# Side-chain recognition between a minibinder and FliJ

The target was the flagellar protein FliJ.

Target sequence: MSTTQSLQVLLDRETDERDGLLAALQQAQMRAQAARAQTEQLIAYRDDYHRRWSGQFRTQATMDILRCYQDFSQRLEEAIAQQTRVATHAETQVQRAREALTAQEIRVASVRKLIERRIAEQQRAAERRDQKQTDEAAQRAAWRPTPA

Starting binder sequence: DNEDKVFALTTKIIKAMRKLLPQLFDLMGKYIEAKKNGDDEDEIDEIKEKIKKVWRKQEKLTFLYEAVVNGDDGIDADEVREFLKEFEN

Predicted starting complex, target first:
Amino acid sequence: MSTTQSLQVLLDRETDERDGLLAALQQAQMRAQAARAQTEQLIAYRDDYHRRWSGQFRTQATMDILRCYQDFSQRLEEAIAQQTRVATHAETQVQRAREALTAQEIRVASVRKLIERRIAEQQRAAERRDQKQTDEAAQRAAWRPTPA
Amino acid sequence: DNEDKVFALTTKIIKAMRKLLPQLFDLMGKYIEAKKNGDDEDEIDEIKEKIKKVWRKQEKLTFLYEAVVNGDDGIDADEVREFLKEFEN
Repeated sequence: MSTTQSLQVLLDRETDERDGLLAALQQAQMRAQAARAQTEQLIAYRDDYHRRWSGQFRTQATMDILRCYQDFSQRLEEAIAQQTRVATHAETQVQRAREALTAQEIRVASVRKLIERRIAEQQRAAERRDQKQTDEAAQRAAWRPTPA
Repeated sequence: DNEDKVFALTTKIIKAMRKLLPQLFDLMGKYIEAKKNGDDEDEIDEIKEKIKKVWRKQEKLTFLYEAVVNGDDGIDADEVREFLKEFEN
């Protein structure tokens, strides 16, 4: 197997790995988008809950009703805090997947450049051999009389 | 595909939670009006118990939301879907 053939096999492997990392990035992006949307839905629900309370009941509730309102408000804040951590984690995973993909894309580009240089070297060597053969033929022709 | 199922289920849970808000605050309005009018204490207590029942449903829905988001293996998705049928209309 030639060095150029070995580099081509490596390029194929590195490209396959890049494609897998691209799929992983896309999956991470979907998860982050979903987590963000879920966080926004919970916050909108909490805001609606508090808005309804403030507009109608803040000054008129009994202690029992106020306690139930406050207890669920606390539960809801805990759920939002947890969802926020889920969303932050999902965004971190997007960044990690992007960094991995970028590093792999650099590796693919590097292998491609090596193949280009190897092909150029082979072409230059072939051109040197052809020029040498042409020069040797011209030297042989100079020692032989040409027909008129 | 598992992510699509989680989104569908959490979206249904939040929709159910939002449907309970008008019920809760309607009951709270009736409670305040009944107290203002000096209605029978047994009727006022009955309204208060209905209010607490709605809050317990809210708490259960919030618990199920977190369990589904976290992938809790102890949560049976079919049982969650059956509970959510109460809120489809």

Every structure and binding outcome here is a prediction drawn from a computed interface, not a measurement.

## Helix 1 and its neighbours on helix 2

The first mutant combined L21V and M28G on binder helix 1 with Y65Q on helix 2. L21 had rested against target Y45, D48, Y49 and R52, and M28 against target W53 and F57, while Y65 touched target L42 and hydrogen-bonded to Q83. Given these mutations, the model expected diminished binding, so the starting design remained the template, the best design so far and the basis for the next mutant. V21 reached target F72 but lost D48 and R52, G28 only grazed target F57, and Q65 moved to target A79 and Q82. Lost hydrophobic bulk was a plausible cause, though no single mutation could be blamed.

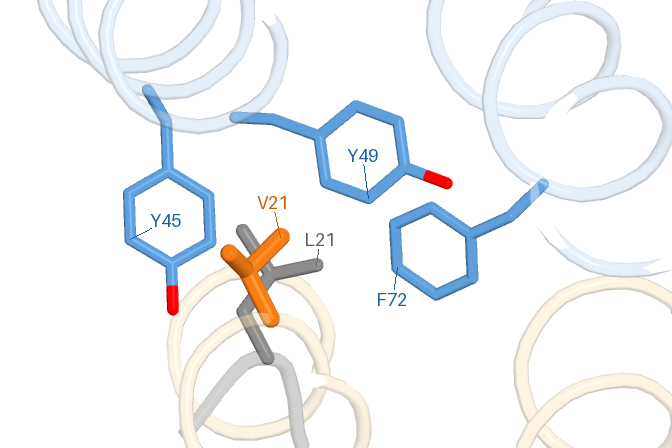
Binder L21V near target Y45, Y49 and F72, with the old binder overlaid on the new pose, the old side chain gray, the new one orange and target residues blue. The close-ups each come from a single predicted structure, whose polar contacts are dashed; only those that persist from model to model count as bonds in the text.

F7V shrank a helix 1 residue that had lain against target A34 and Q38. This mutant behaved in the model as a binder equivalent to the template and was not kept. Valine retained only the contact with target A34, suggesting that the ring's reach to Q38 added little.

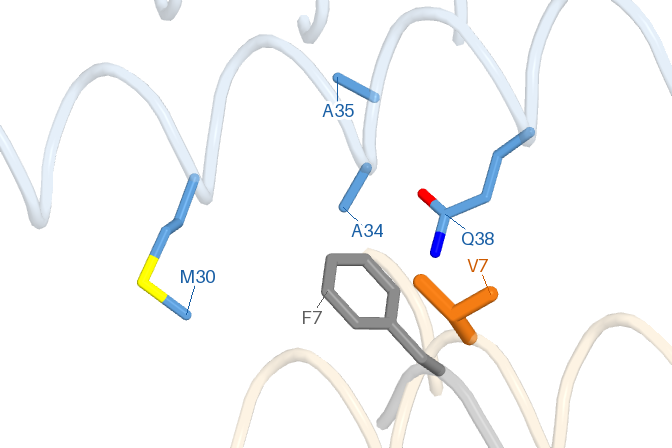
Binder F7V beside target M30, A34, A35 and Q38.

L24F enlarged a helix 1 residue that had only brushed target Y49. Its predicted affinity trailed that of the template. The new ring settled against target Y49, but binder W55 lost its contact with target Y69, so the added bulk may have disturbed neighbouring packing.

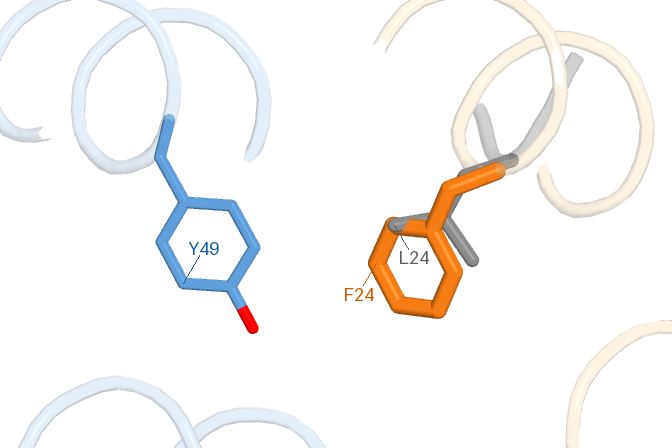
Binder L24F beside target Y49.

The next mutant paired L21I with K52Q on helix 2. Binder L21 had touched target Y45, D48, Y49 and R52, while K52 skimmed target D64. With this pair, the model expected weaker binding. I21 kept only target Y45, and Q52 found no stable partner. Isoleucine, like valine, branches close to the backbone and may have fitted this site poorly, although the lost lysine charge could also have mattered.

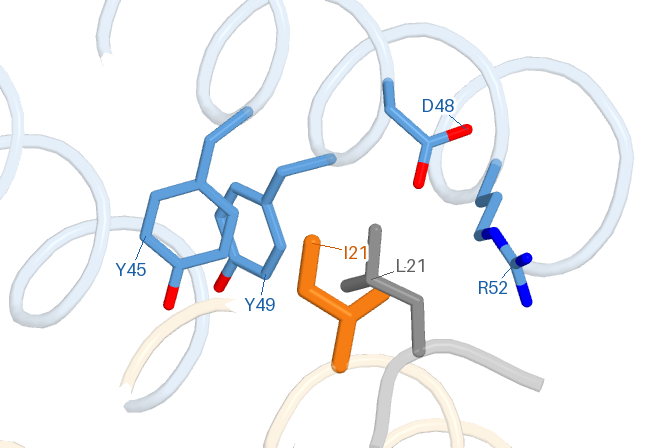
Binder L21I among target Y45, D48, Y49 and R52.

E3M, near the start of helix 1, replaced a glutamate that lay against target R31 and formed a salt bridge with it. The mutant was modelled as comparable to the template and was set aside. Methionine still touched target R31, and binder D1 took up a salt bridge to it, perhaps compensating for the one removed.

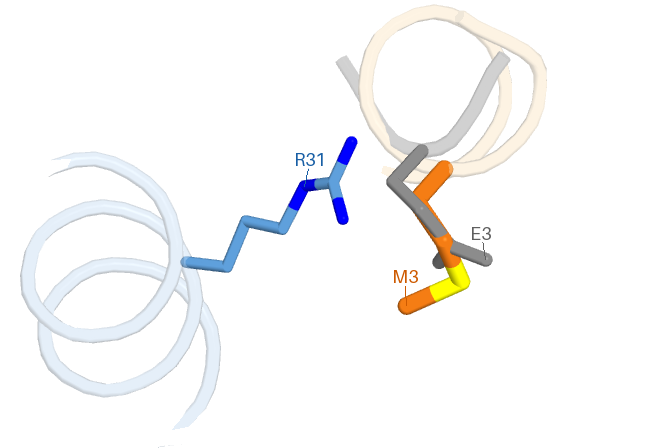
Binder E3M beside target R31, with the old binder overlaid on the new pose.

## The loop-facing edge and a binder loop

I32F altered a residue late in helix 1 that had contacted target F57 and the loop residue Q60. The predicted affinity conferred by I32F exceeded that of the template, and this mutant became the new template. Phenylalanine kept both partners and also reached target A61, probably because its larger, flat side chain covered more of the loop.

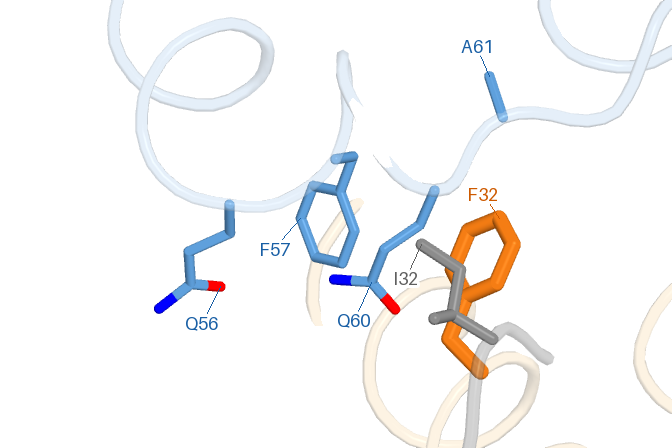
Binder I32F near target Q56, F57, Q60 and A61.

G74D changed a binder loop glycine that had no lasting contact with FliJ. The model expected essentially unaltered binding, and the template stayed as it was. Aspartate likewise found no partner, consistent with a position outside the interface.

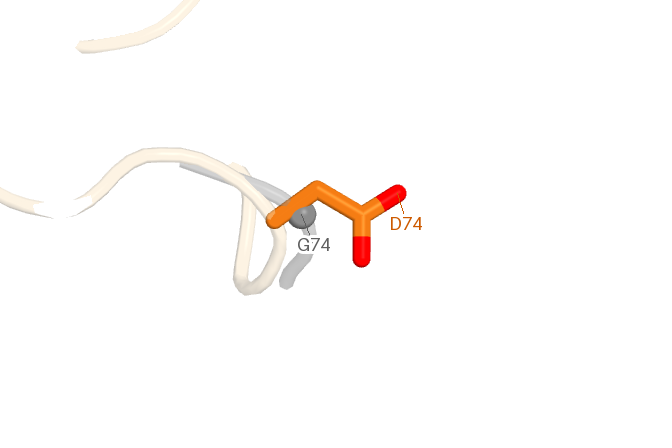
Binder G74D, with no target residue near enough to be drawn.

## The face of helix 2

Y31W on helix 1 was combined with I51R and Y65Q on helix 2. In the template, Y31 had no stable contact, I51 grazed target I65, and Y65 lay against target L42 and Q83, hydrogen-bonding to the latter. The mutant behaved in the model as a severely compromised binder. W31 gained contact with target I65, R51 only brushed target C68, and Q65 kept the hydrogen bond without the packing. Binder K48 and K52 also lost their salt bridges to target D64. An arginine among these lysines may have unsettled them, but its effect could not be separated from the other mutations.

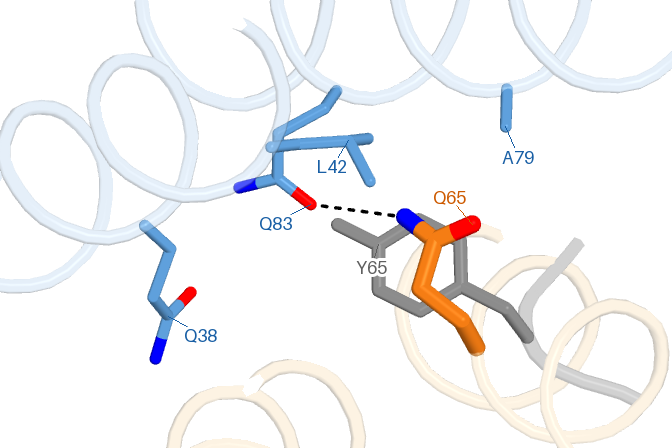
Binder Y65Q near target Q38, L42, A79 and Q83.

Y65F and E66F changed adjacent residues on helix 2. Y65 had engaged target L42 and Q83, while E66 touched target A79, hydrogen-bonded to its backbone and sat against the like-charged E78. The computed affinity of this pair fell below the template's. F65 contacted target L42, A79 and Q83, and F66 contacted target A79 and Q82, but both hydrogen bonds were gone. Nonpolar contact apparently could not replace them, even with the close pairing of negative charges removed.

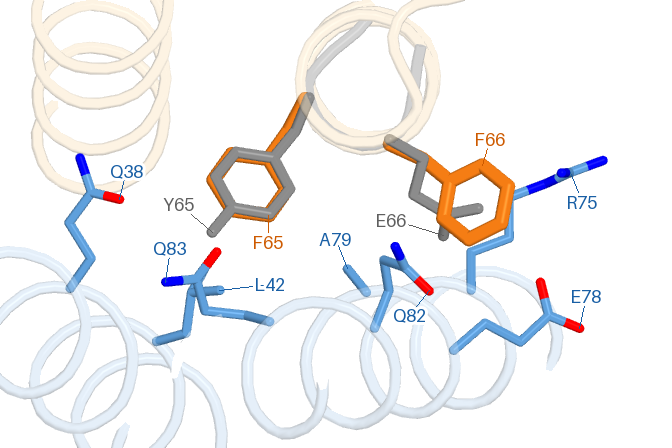
Binder Y65F and E66F near target L42, E78, A79, Q82 and Q83.

## The aromatic centre and its charged rim

L21K and P22D changed the middle of helix 1. L21 had spanned target Y45, D48, Y49 and R52, and P22 had just reached target R52. Given both mutations, the model expected improved binding, and both entered the template. K21 still lay against the two target tyrosines and added a salt bridge to D48, while D22 formed one with target R52. Lysine's long hydrocarbon stem and charged tip seemed suited to this boundary between aromatic and charged surface. D22 may also have offset the closeness of K21 to the positive target R52, though neither mutation was tested alone.

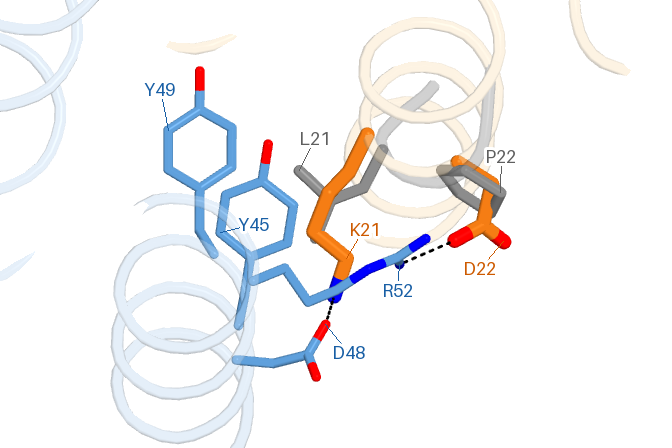
Binder L21K and P22D with target Y45, D48, Y49 and R52.

R18E and K21Y replaced two basic residues on helix 1. R18 had leaned on target Y45, and K21 had engaged target Y45, Y49 and D48. This mutant was predicted to be a far poorer binder than the template. E18 hydrogen-bonded to target Q41, and both new residues kept their tyrosine contacts, but the salt bridges to target D48 and R52 disappeared. Removing positive charge and adding an acid near target D48 probably spoiled the electrostatic match.

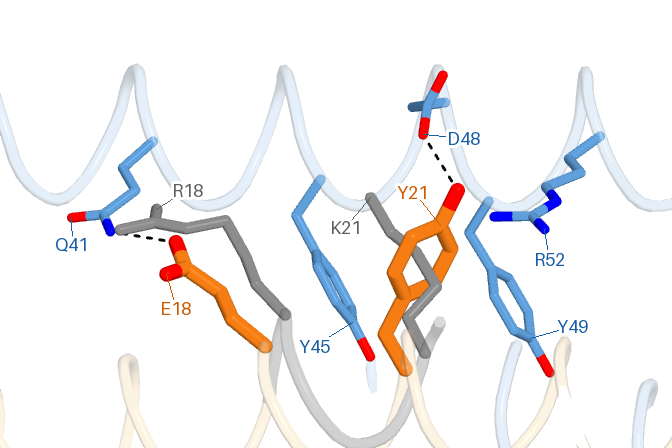
Binder R18E and K21Y with target Q41, Y45, D48, Y49 and R52.

W55F, E59V and V69L were made together on helix 2. W55 had hydrogen-bonded to target Y49 and touched I65, C68, Y69 and F72; E59 had rested on target R75, and V69 on target Q82 and V86. The predicted affinity of the trio surpassed the template's, and all three were carried forward. F55 retained target C68 and Y69, V59 met target F72, and L69 added target Q83. Binder M28 and I51 also gained contact with target I65. A smaller ring and added aliphatic surface may have let the helices fit more closely, but the credit belonged to the set.

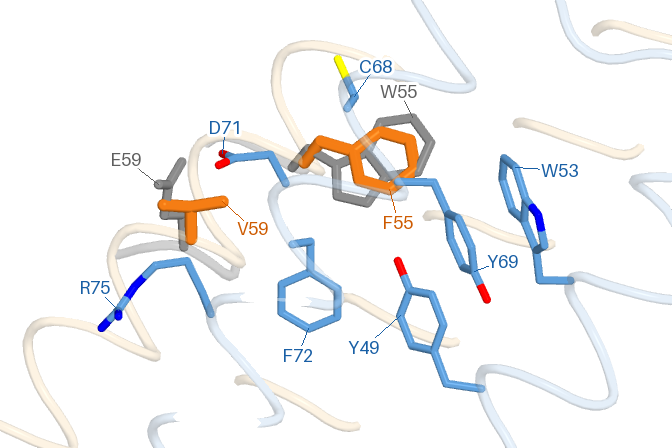
Binder W55F and E59V near target Y49, C68, Y69, F72 and R75.

I14K, R18Q and F25R ran along helix 1. I14 had contacted target Q38 and L42, R18 had skimmed target Q41 and Y45, and F25 had nestled against target Y49, R52 and W53. Here the model expected greatly diminished binding. The binder shifted on the target, and none of the new side chains held a stable contact. Placing charges at two hydrophobic packing sites, one beside the positive target R52, was the likely cause.

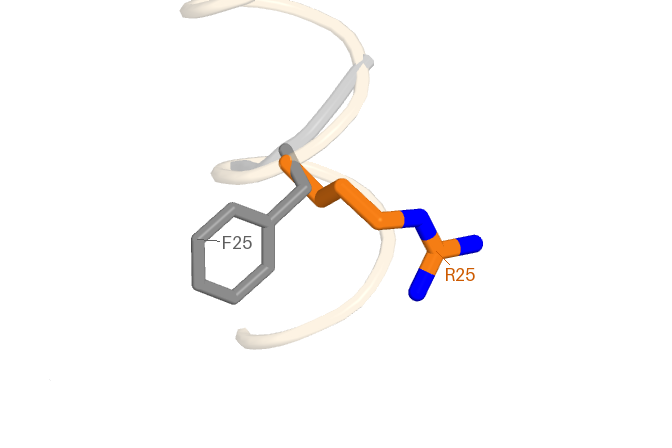
Binder F25R, with the old binder overlaid on the new pose and no target residue near enough to be drawn.

M28L and G29E altered neighbours on helix 1, where M28 had touched target W53 and I65 and G29 had no regular partner. The mutant behaved in the model much like the template and was not adopted. L28 kept target W53 and traded I65 for F57, which E29 only grazed. Leucine thus appeared to be an adequate hydrophobic substitute.

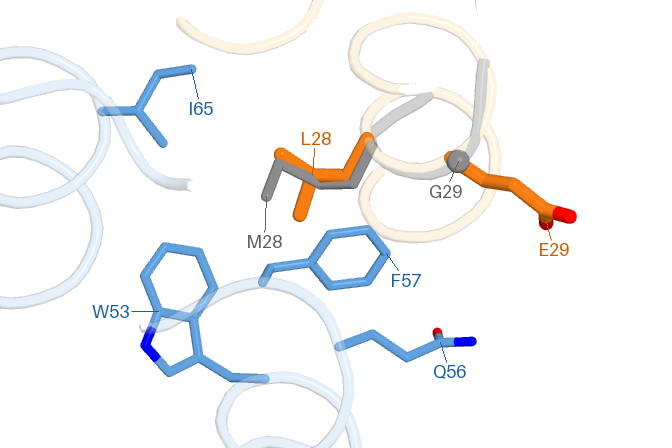
Binder M28L and G29E near target W53, Q56, F57 and I65.

Q58M replaced a helix 2 glutamine that hydrogen-bonded to target Y49 and lay against Y49 and F72. Its computed affinity roughly equalled that of the template, which was retained. M58 kept only target F72, while binder F55 picked up contact with target Y49. Such repacking may have balanced the lost hydrogen bond.

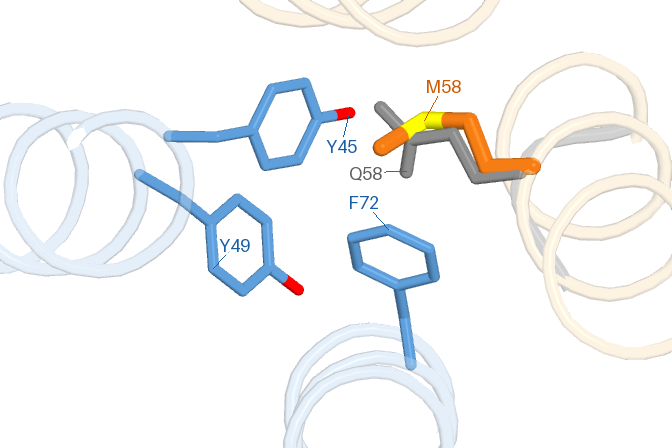
Binder Q58M among target Y45, Y49 and F72.

Q58M was then paired with K35R on helix 1. Binder K35 had lightly touched target T62, and Q58 had engaged target Y49 and F72. Given this pair, the model expected about the same binding, and neither mutation was kept. R35 hydrogen-bonded to the backbone of target Q60, and M58 again rested on target F72. The new bond brought no evident gain, possibly because water competes well for such sites on a loop.

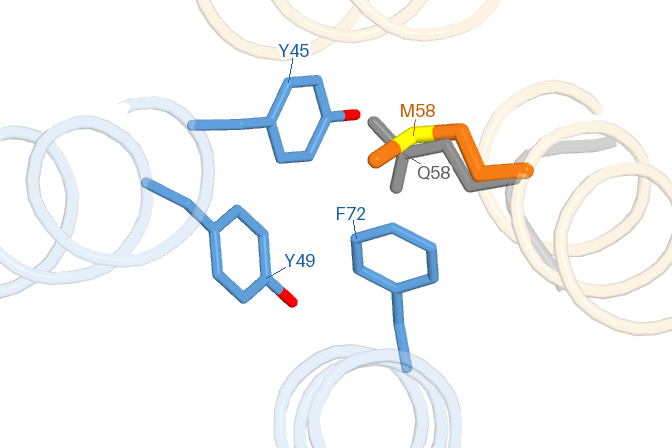
Binder Q58M in the mutant also carrying K35R, with target Y45, Y49 and F72.

## The interface as a whole

The best design carried L21K, P22D, I32F, W55F, E59V and V69L. It was predicted to bind far better than the starting design, and its interface was modelled with confidence.

Final binder sequence: DNEDKVFALTTKIIKAMRKLKDQLFDLMGKYFEAKKNGDDEDEIDEIKEKIKKVFRKQVKLTFLYEAVLNGDDGIDADEVREFLKEFEN

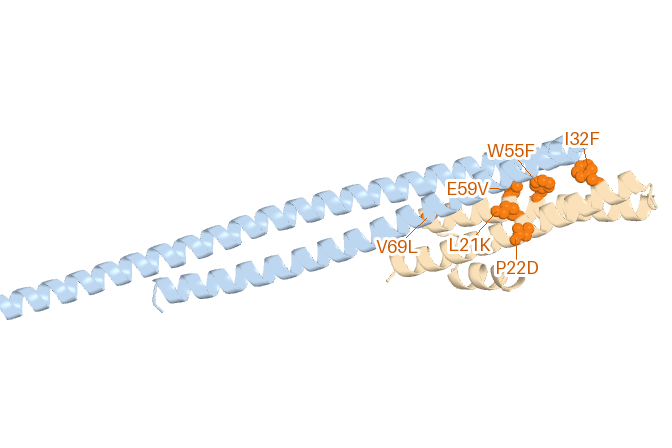
The whole final complex, with FliJ pale blue, the binder pale orange and side chains that differ from the start shown as orange spheres.

The predictions favored a hydrophobic stripe on binder helix 1, with I14, M17, F25 and methionine or leucine at 28 facing target L42, Y45, Y49 and W53. Phenylalanine at binder position 32, near the target loop, was the only gain traced to a single mutation. At the rim, the predictions favored complementary charges, with binder K21 and D22 opposite target D48 and R52. On helix 2 they favored the nonpolar set F55, V59 and L69, alongside the polar groups of Y65 and E66 and the lysines at 48 and 52 that paired with target D64. Binder positions 3, 7, 29, 35, 58 and 74 tolerated the replacements tried.

The predictions argued against phenylalanine at binder position 24. With less certainty, since these mutations came in groups, they also disfavored positive charge at 14, 25 or 51, an acid at 18, valine, isoleucine or tyrosine at 21, glycine at 28, glutamine at 65, and paired phenylalanines at 65 and 66.